User: The target is the DUF4279 domain-containing protein from Paraburkholderia graminis.

Target sequence: MDSHQLAHASFSVSGDDVSPTFWTEYFGVVPDVAHRKGDAIVDRDGQPRGIARRTGVWGVRSKSVVKSDLLEPHLRYLVEHLRLPRADLPELLRRGNVRMRFFCYWDNEAGNRVPDVPDDIRSMMEAMGGIVEVDEYR

Starting minibinder: MYRIRYRDFEIYQELLFNPFDPEEEMEILVALSNVSDPEIAELARLAIRAKVNGDPEYIKYLGLIYDRAEALFFTLR

Modelled complex:
């Protein structure tokens, strides 16, 4: 029987000019996913599949680090890990045409769970020009 | 190994965050053909048919699946 977390989250910046090297240095953390637009998709043996990434992406996820069925611990971890908020981030996003978001998984099969996105985290992201998205599964 | 509750999100996450194992590719395409996003489901069905028939268009369908999954996961609501 496989264990299944009912909540987790990821942070990403995405856009045509997103540079994995720049964002890794900027945040000071190793990403879980990072590629440039135009990078080849490779298989597990490292062989190119003839497919190119259509968007640059840099992202980290909480799933392997935080164990909770609530969103707040996942989001607090990501905020601390990335040292958010950052005063220069809004300008970096604007100049680079970069989309920034928390993407939250929320499993609610029974319909009796309310996603617990903290108001201060949502406000912080919106103030920087990002968003918090909750993808609820019923 | 499958979870008791298998969700579209878990399929997309496996696709996007882990290197694709060629031997598991058909199993993942079958799972994708059953997701709720109709564009991915249709592309997965086309990819399955192309893979079985040795159709060189297979890679195009796979690329479109990655493009749509990345959009859903990183950029779309």
């Amino acid at each position: 029987m496989d264990s299944h977390q009912l909540a987790h989250a990821s942070f990403s910046v995405s856009g045509d000019d997103v540079s994995p090297t720049f964002w890794t240095e900027y945040f000071g953390v190793v990403p879980d996913v990072a590629h440039r637009k135009g990078d080849a998709i490779v298989d597990r043996d490292g062989q190119p599949r003839g497919i190119a990434r259509r968007t640059g992406v840099w992202g980290v996820r909480s799933k392997s680090v935080v164990k909770s069925d609530l969103l707040e611990p996942h989001l607090r971890y990501l905020v601390e890990h990335l040292r958010l908020p950052r005063a220069d981030l809004p300008e970096l996003l604007r100049r680079g045409n970069v989309r920034m978001r928390f993407f939250c998984y929320w499993d609610n099969e029974a319909g009796n769970r309310v996603p617990d996105v903290p108001d201060d985290i949502r406000s912080m992201m919106e103030a920087m020009g990002g968003i918090v998205e909750v993808d609820e599964y019923r | 190994m499958y979870r008791i509750r298998y969700r579209d999100f878990e399929i997309y996450q496996e696709l996007l965050f882990n290197p694709f194992d060629p031997e598991e590719e058909m199993e993942i395409l079958v799972a994708l053909s059953n997701v709720s996003d109709p564009e991915i489901a249709e592309l997965a069905r086309l990819a399955i048919r192309a893979k079985v028939n040795g159709d060189p268009e297979y890679i195009k369908y796979l690329g479109l699946i990655y493009d749509r999954a990345e959009a859903l996961f990183f950029t779309l609501r």

All structures, and all verdicts on whether a mutation helps, harms or preserves binding, are computed rather than measured. What happens on mutating binder glutamine 13 to tyrosine?

Advisor: The predicted effect is negative. Gln13, in the binder's first helix, only grazes target His8 and Arg61, and with tyrosine the binder cannot be placed reliably. The ring may be too bulky here.

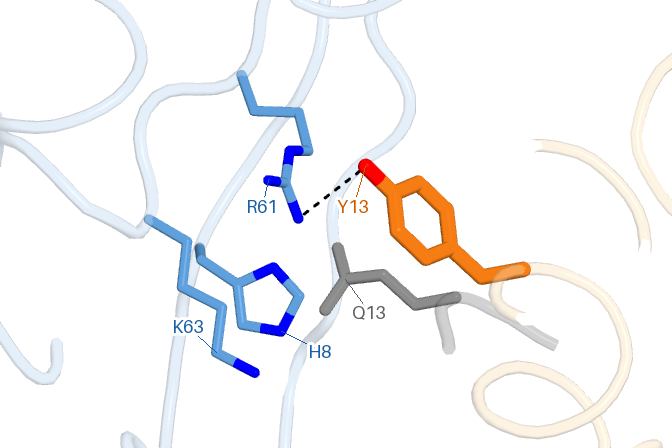
Glutamine 13 to tyrosine, with the old side chain gray, the new one orange, and target His8, Arg61 and Lys63 blue. Only one of the repeated predictions is pictured each time, with dashes for its possible hydrogen bonds; some don't hold up in repeat predictions, and the text doesn't count them.

User: What about proline 19 to glutamine?

Advisor: Predicted affinity falls. Binder Pro19 lies in a loop without lasting target contact, yet the mutant's docking becomes uncertain. Contacts do not explain this, though proline's rigidity may help shape the loop.

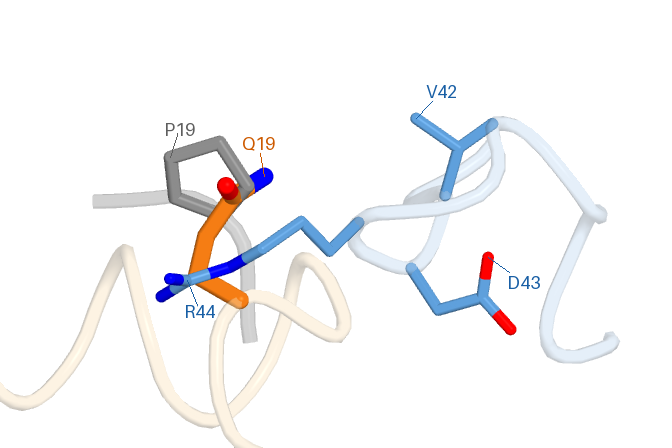
Proline 19 to glutamine, overlaid on the incumbent's pose near target Val42, Asp43 and Arg44.

User: And phenylalanine 9 to tyrosine?

Advisor: This is predicted to weaken binding. Phe9, in the first helix, rests against target His8, Phe103, Tyr105 and Tyr137, with a backbone hydrogen bond to Tyr137. The mutant has no dependable placement, suggesting that the ring's added hydroxyl fits poorly.

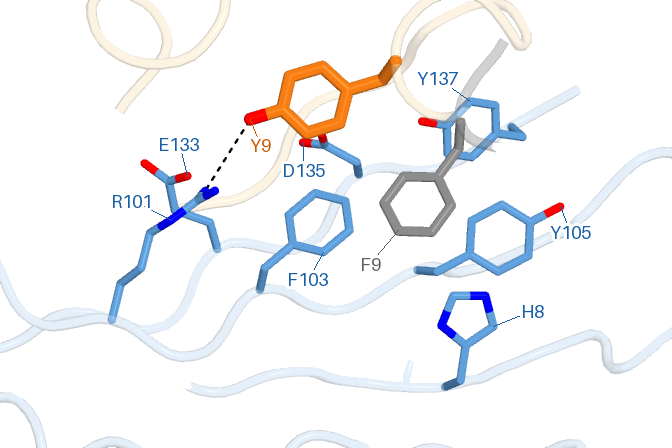
Phenylalanine 9 to tyrosine among target His8, Phe103, Tyr105 and Tyr137.

User: How does tyrosine 66 to aspartate fare?

Advisor: The modelled interface deteriorates. Tyr66, in the binder's fourth helix, covers target Ile41 and Ile51, whereas aspartate leaves the binding mode unclear. A short, charged side chain is probably a poor partner for these hydrophobic loop residues.

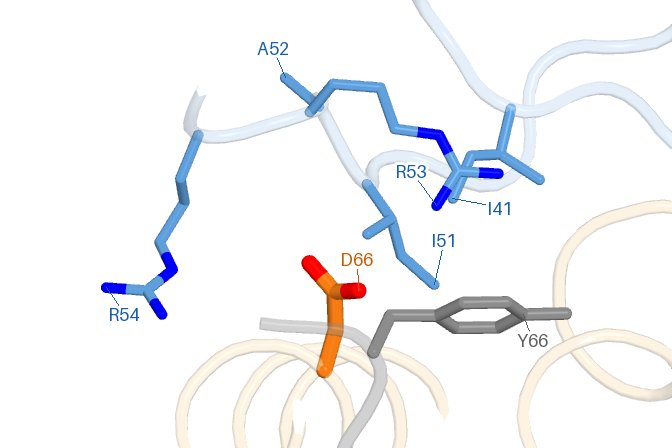
Tyrosine 66 to aspartate beside target Ile41 and Ile51.

User: What does proline 19 to aspartate do?

Advisor: It is predicted to destabilize the complex. The binder's proline has no persistent contact to lose, but the pose again becomes doubtful. Two unfavorable replacements hint at a role in loop geometry.

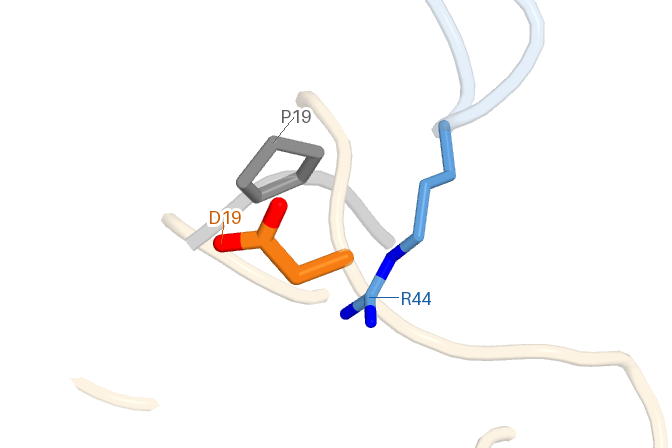
Proline 19 to aspartate, overlaid on the incumbent's pose near target Arg44.

User: And glutamate 25 to glutamine?

Advisor: The predicted effect is negative. Glu25, in the binder's second helix, forms a salt bridge with target Arg49, and the mutant lacks a convincing pose. Glutamine is similar in size but neutral, so the charge probably matters.

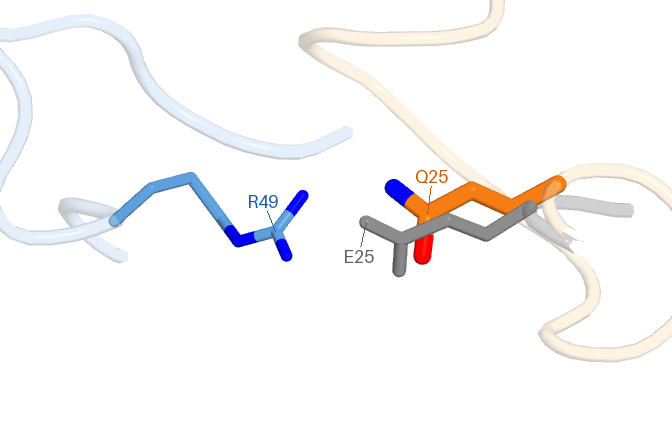
Glutamate 25 to glutamine, overlaid on the incumbent's pose beside target Arg49.

User: What about glycine 63 to histidine?

Advisor: Predicted affinity falls. Binder Gly63, in the fourth helix, just brushes target Ile51. With histidine no reliable arrangement emerges, perhaps because there is little room for a ring against this target loop.

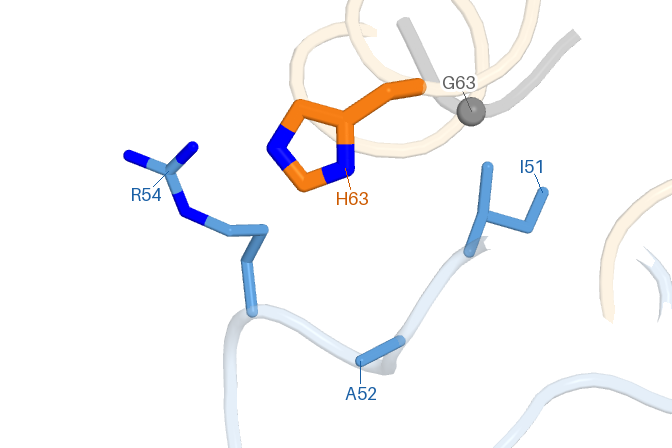
Glycine 63 to histidine near target Ile51, Ala52 and Arg54.

User: How about phenylalanine 17 to glutamine?

Advisor: The mutation is predicted to weaken binding. Phe17, in the binder's first helix, lies against target Asp32, Val33 and Arg61. Glutamine leaves the docking uncertain, plausibly because a flexible amide cannot replace a broad nonpolar face.

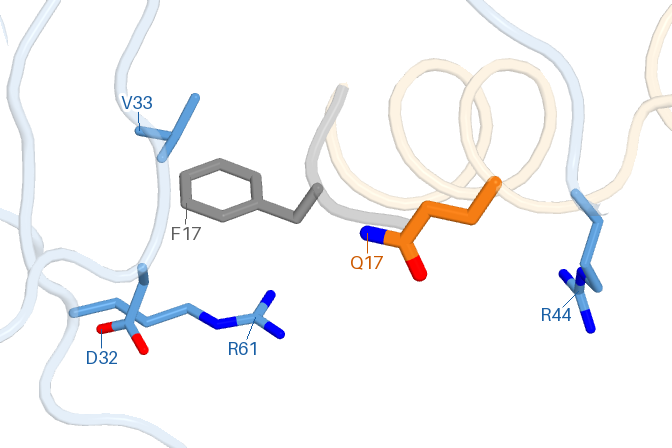
Phenylalanine 17 to glutamine, overlaid on the incumbent's pose by target Asp32, Val33 and Arg61.

User: And phenylalanine 9 to lysine?

Advisor: Predicted affinity rises, and this mutant becomes the incumbent. Binder Lys9 keeps the contact with target Phe103 and the backbone hydrogen bond to Tyr137, trading the other ring contacts for packing against Asp135 and a salt bridge with Glu133. That pairing may outweigh both the like charge of nearby target Arg101 and a lost contact between binder Pro22 and target Asp43.

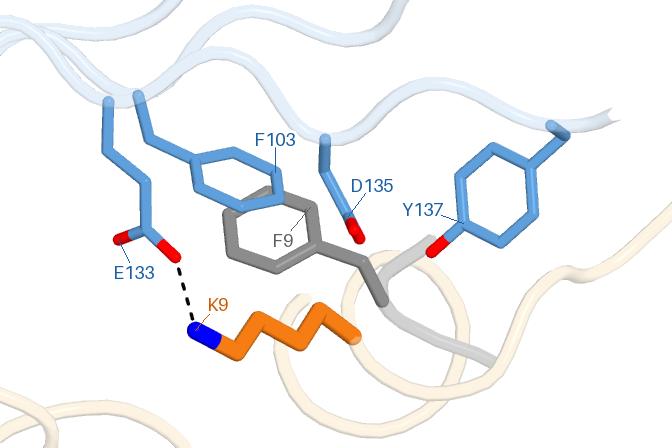
Phenylalanine 9 to lysine by target Phe103, Glu133, Asp135 and Tyr137, with the old binder overlaid on the new pose.

User: With Lys9 in place, what does phenylalanine 17 to histidine do?

Advisor: The modelled interface deteriorates sharply. The incumbent's Phe17 sits against target Val33 and Arg61, while the mutant cannot be positioned with confidence. Histidine's smaller, more polar ring probably covers this patch poorly.

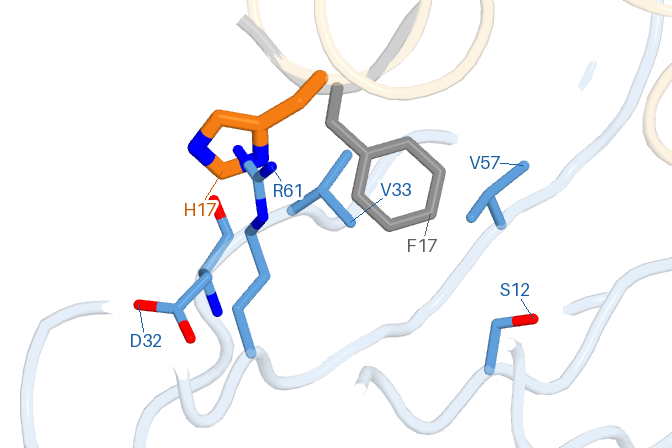
Phenylalanine 17 to histidine, overlaid on the incumbent's pose near target Ser12, Val33 and Arg61.

User: What about lysine 9 to glutamine?

Advisor: Predicted affinity falls steeply, and the pose becomes unreliable. Glutamine cannot reproduce the salt bridge from binder Lys9 to target Glu133, which suggests that lysine's benefit depends on its charge and perhaps its reach.

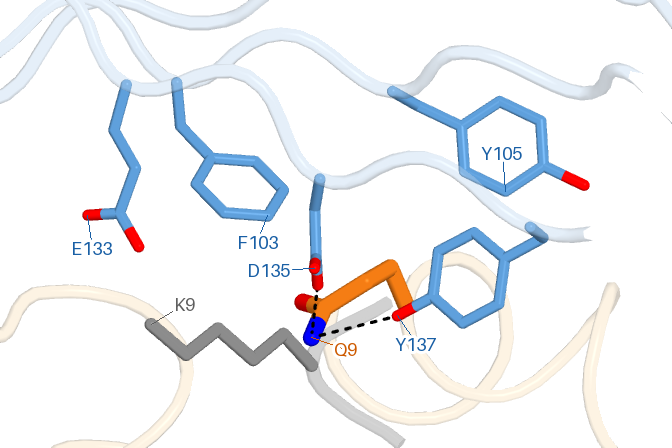
Lysine 9 to glutamine among target Phe103, Glu133, Asp135 and Tyr137.

User: And tyrosine 2 to glutamate?

Advisor: Predicted binding is essentially unchanged, so the incumbent stays. Tyr2, in the binder's opening loop, only skims target Asp2, and glutamate finds no regular partner. Little seems to depend on this side chain.

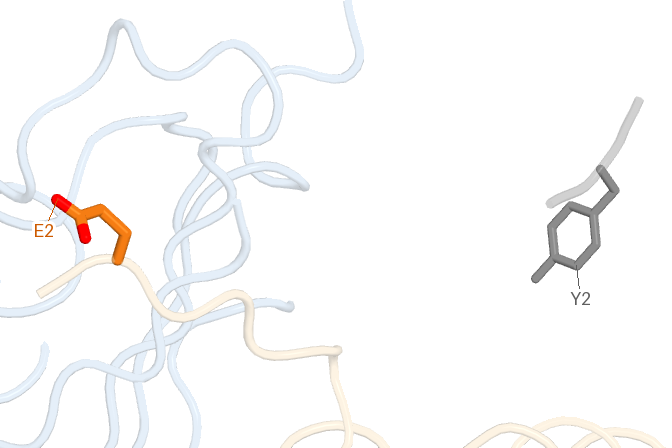
Tyrosine 2 to glutamate, with the old binder overlaid on the new pose and no target residue close enough to draw.

User: How does glutamate 14 to asparagine fare?

Advisor: It is predicted to destabilize the complex severely. In the incumbent's first helix, Glu14 makes a salt bridge with target Arg61. The mutant has no clear binding mode, probably because the shorter, neutral asparagine gives up that attraction.

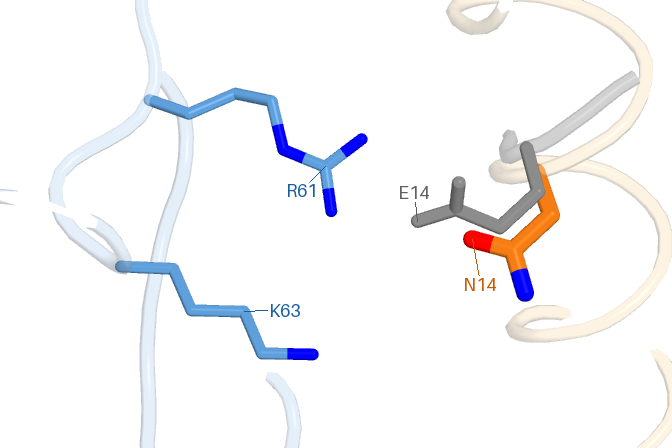
Glutamate 14 to asparagine beside target Arg61 and Lys63.

User: What about phenylalanine 17 to tryptophan?

Advisor: The modelled interface improves greatly, and Trp17 joins Lys9 in the incumbent. Tryptophan retains the contacts with target Val33 and Arg61 and extends to Ser10, Ser12 and Gly59. These small strand residues plausibly leave a shallow space that the double ring fills. Elsewhere, binder Glu70 gains contact with target Thr55.

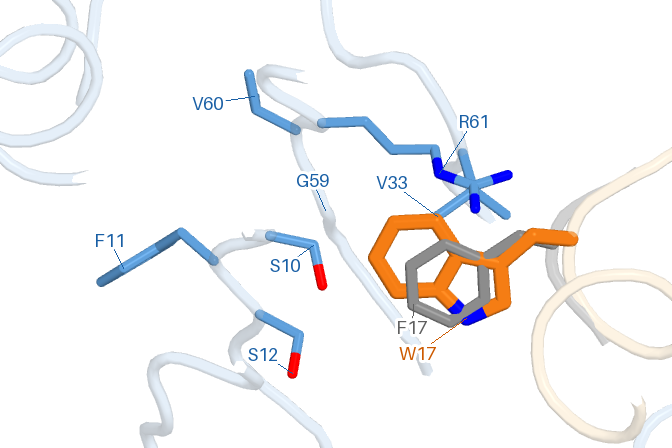
Phenylalanine 17 to tryptophan against target Ser10, Ser12, Val33, Gly59 and Arg61.

User: And glutamate 24 to proline?

Advisor: The predicted effect is strongly negative. Glu24, in the binder's second helix, forms a salt bridge with target Arg44, whereas proline holds no contact. The binder shifts, losing the salt bridge from its Glu25 to target Arg49 and the backbone hydrogen bonds from its Arg7 and Glu10 to target Tyr137, although its Ile59 now meets Arg49. Lost charge and helix distortion may both contribute.

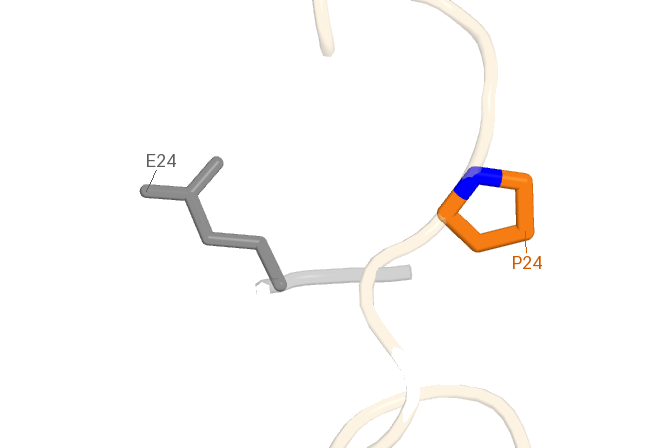
Glutamate 24 to proline, with the old binder overlaid on the new pose and no target residue within drawing range.

User: What does phenylalanine 74 to tyrosine do?

Advisor: It is predicted to strengthen binding, and the incumbent now also carries Tyr74. This fourth-helix ring still lies against target Ser14 and Val57 and adds Thr55, a partly polar setting that may suit a hydroxyl. Binder Arg5, Arg7 and Glu70 gain packing with target Tyr137, Tyr105 and Arg53, respectively. Meanwhile, binder Glu10 loses its backbone hydrogen bond to Tyr137, and Glu70 loses packing and a hydrogen bond with Thr55, so the cause may not be purely local.

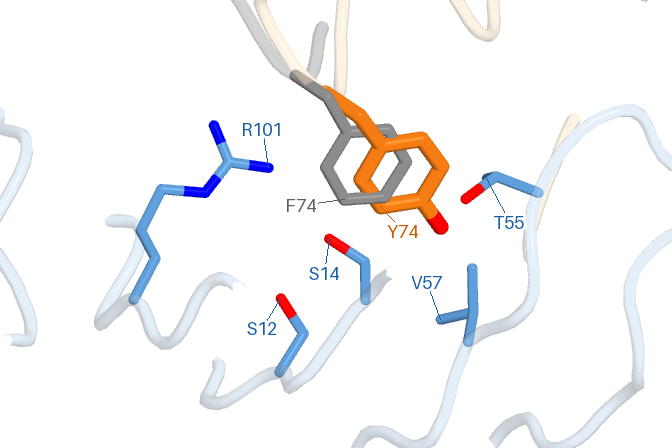
Phenylalanine 74 to tyrosine near target Ser14, Thr55 and Val57.

User: How about glutamate 70 to tyrosine?

Advisor: Predicted affinity falls. Glu70, in the binder's fourth helix, lies against target Arg53 and Arg54 and hydrogen bonds to the backbone of Arg54 and Thr55. Tyrosine touches Arg54 and Thr55, keeps the Thr55 bond and adds one to target His35, but loses Arg53 and the Arg54 bond. Among other shifts, binder Pro19 lets go of target Arg44. An acid may better suit this arginine-rich loop.

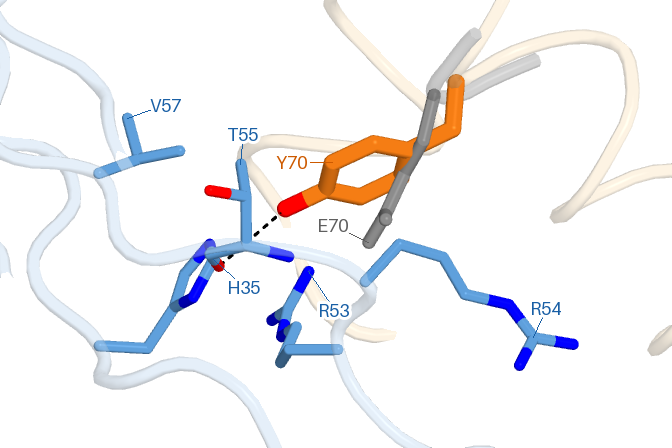
Glutamate 70 to tyrosine among target His35, Arg53, Arg54 and Thr55.

User: And aspartate 21 to threonine?

Advisor: The predicted effect is neutral, and the incumbent is retained. Asp21, in a binder loop, hardly reaches target Arg44. Threonine rests against it, but the added contact brings no evident benefit.

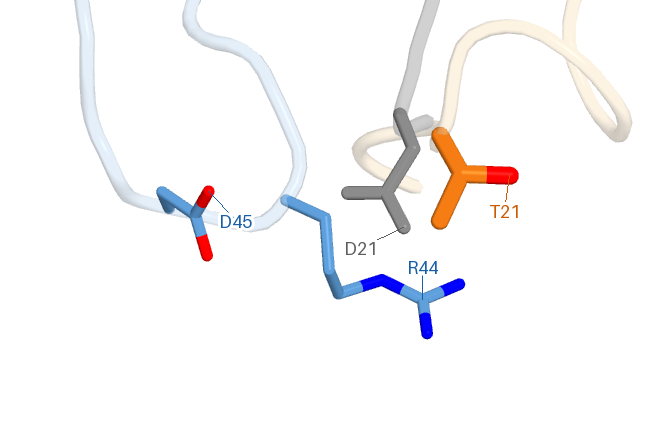
Aspartate 21 to threonine beside target Arg44 and Asp45.

User: What about tryptophan 17 to tyrosine?

Advisor: This is predicted to weaken binding greatly. Tyrosine keeps target Val33 and Arg61 but gives up Ser10, Ser12, Gly59 and Val60. Binder Pro19 also exchanges its packing and backbone hydrogen bond with target Arg44 for contact with Ile41. A single ring seems unable to span the surface that tryptophan covers.

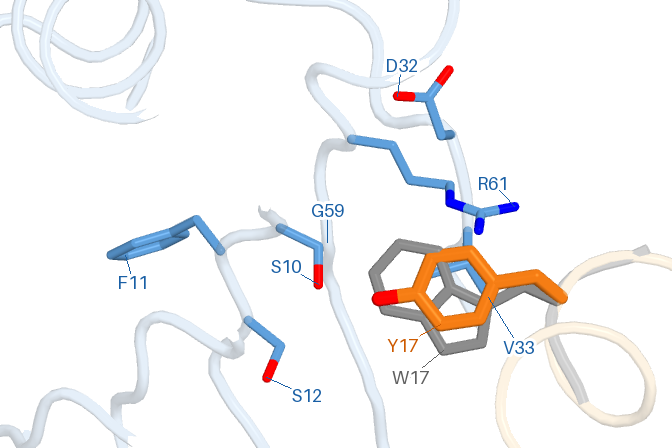
Tryptophan 17 to tyrosine against target Ser10, Ser12, Val33, Gly59 and Arg61.

User: Which design is best overall, and what does this target want from a binder?

Advisor: The best combines phenylalanine 9 to lysine, phenylalanine 17 to tryptophan and phenylalanine 74 to tyrosine. Its predicted binding is far better than the starting design's, and its interface is modelled with confidence.

Final sequence: MYRIRYRDKEIYQELLWNPFDPEEEMEILVALSNVSDPEIAELARLAIRAKVNGDPEYIKYLGLIYDRAEALFYTLR

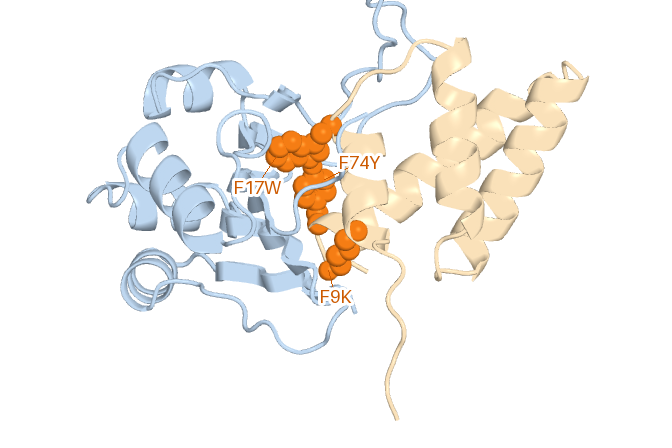
The final complex, with the target pale blue, the binder pale orange and the mutated side chains as orange spheres.

Against the target's strands, the predictions favor a broad tryptophan at binder position 17, a lysine at 9 that reaches target Glu133, and a tyrosine at 74 beside target Ser14, Thr55 and Val57. They also favor keeping binder Tyr66 over the target's loop residues Ile41 and Ile51.

Around these contacts, they favor acids facing the target's basic residues: binder Glu14 at Arg61 and Lys63, Glu24 at Arg44, Glu25 at Arg49, and Glu70 along Arg53 and Arg54. Binder positions 2 and 21 tolerate the replacements tried.

The predictions disfavor removing those four acids, putting proline at helical position 24, shrinking residue 17, placing aspartate at 66, or using tyrosine or glutamine at 9. They also argue against bulky rings at 13 and 63 and against replacing Pro19, even though these residues make little or no target contact in the starting design.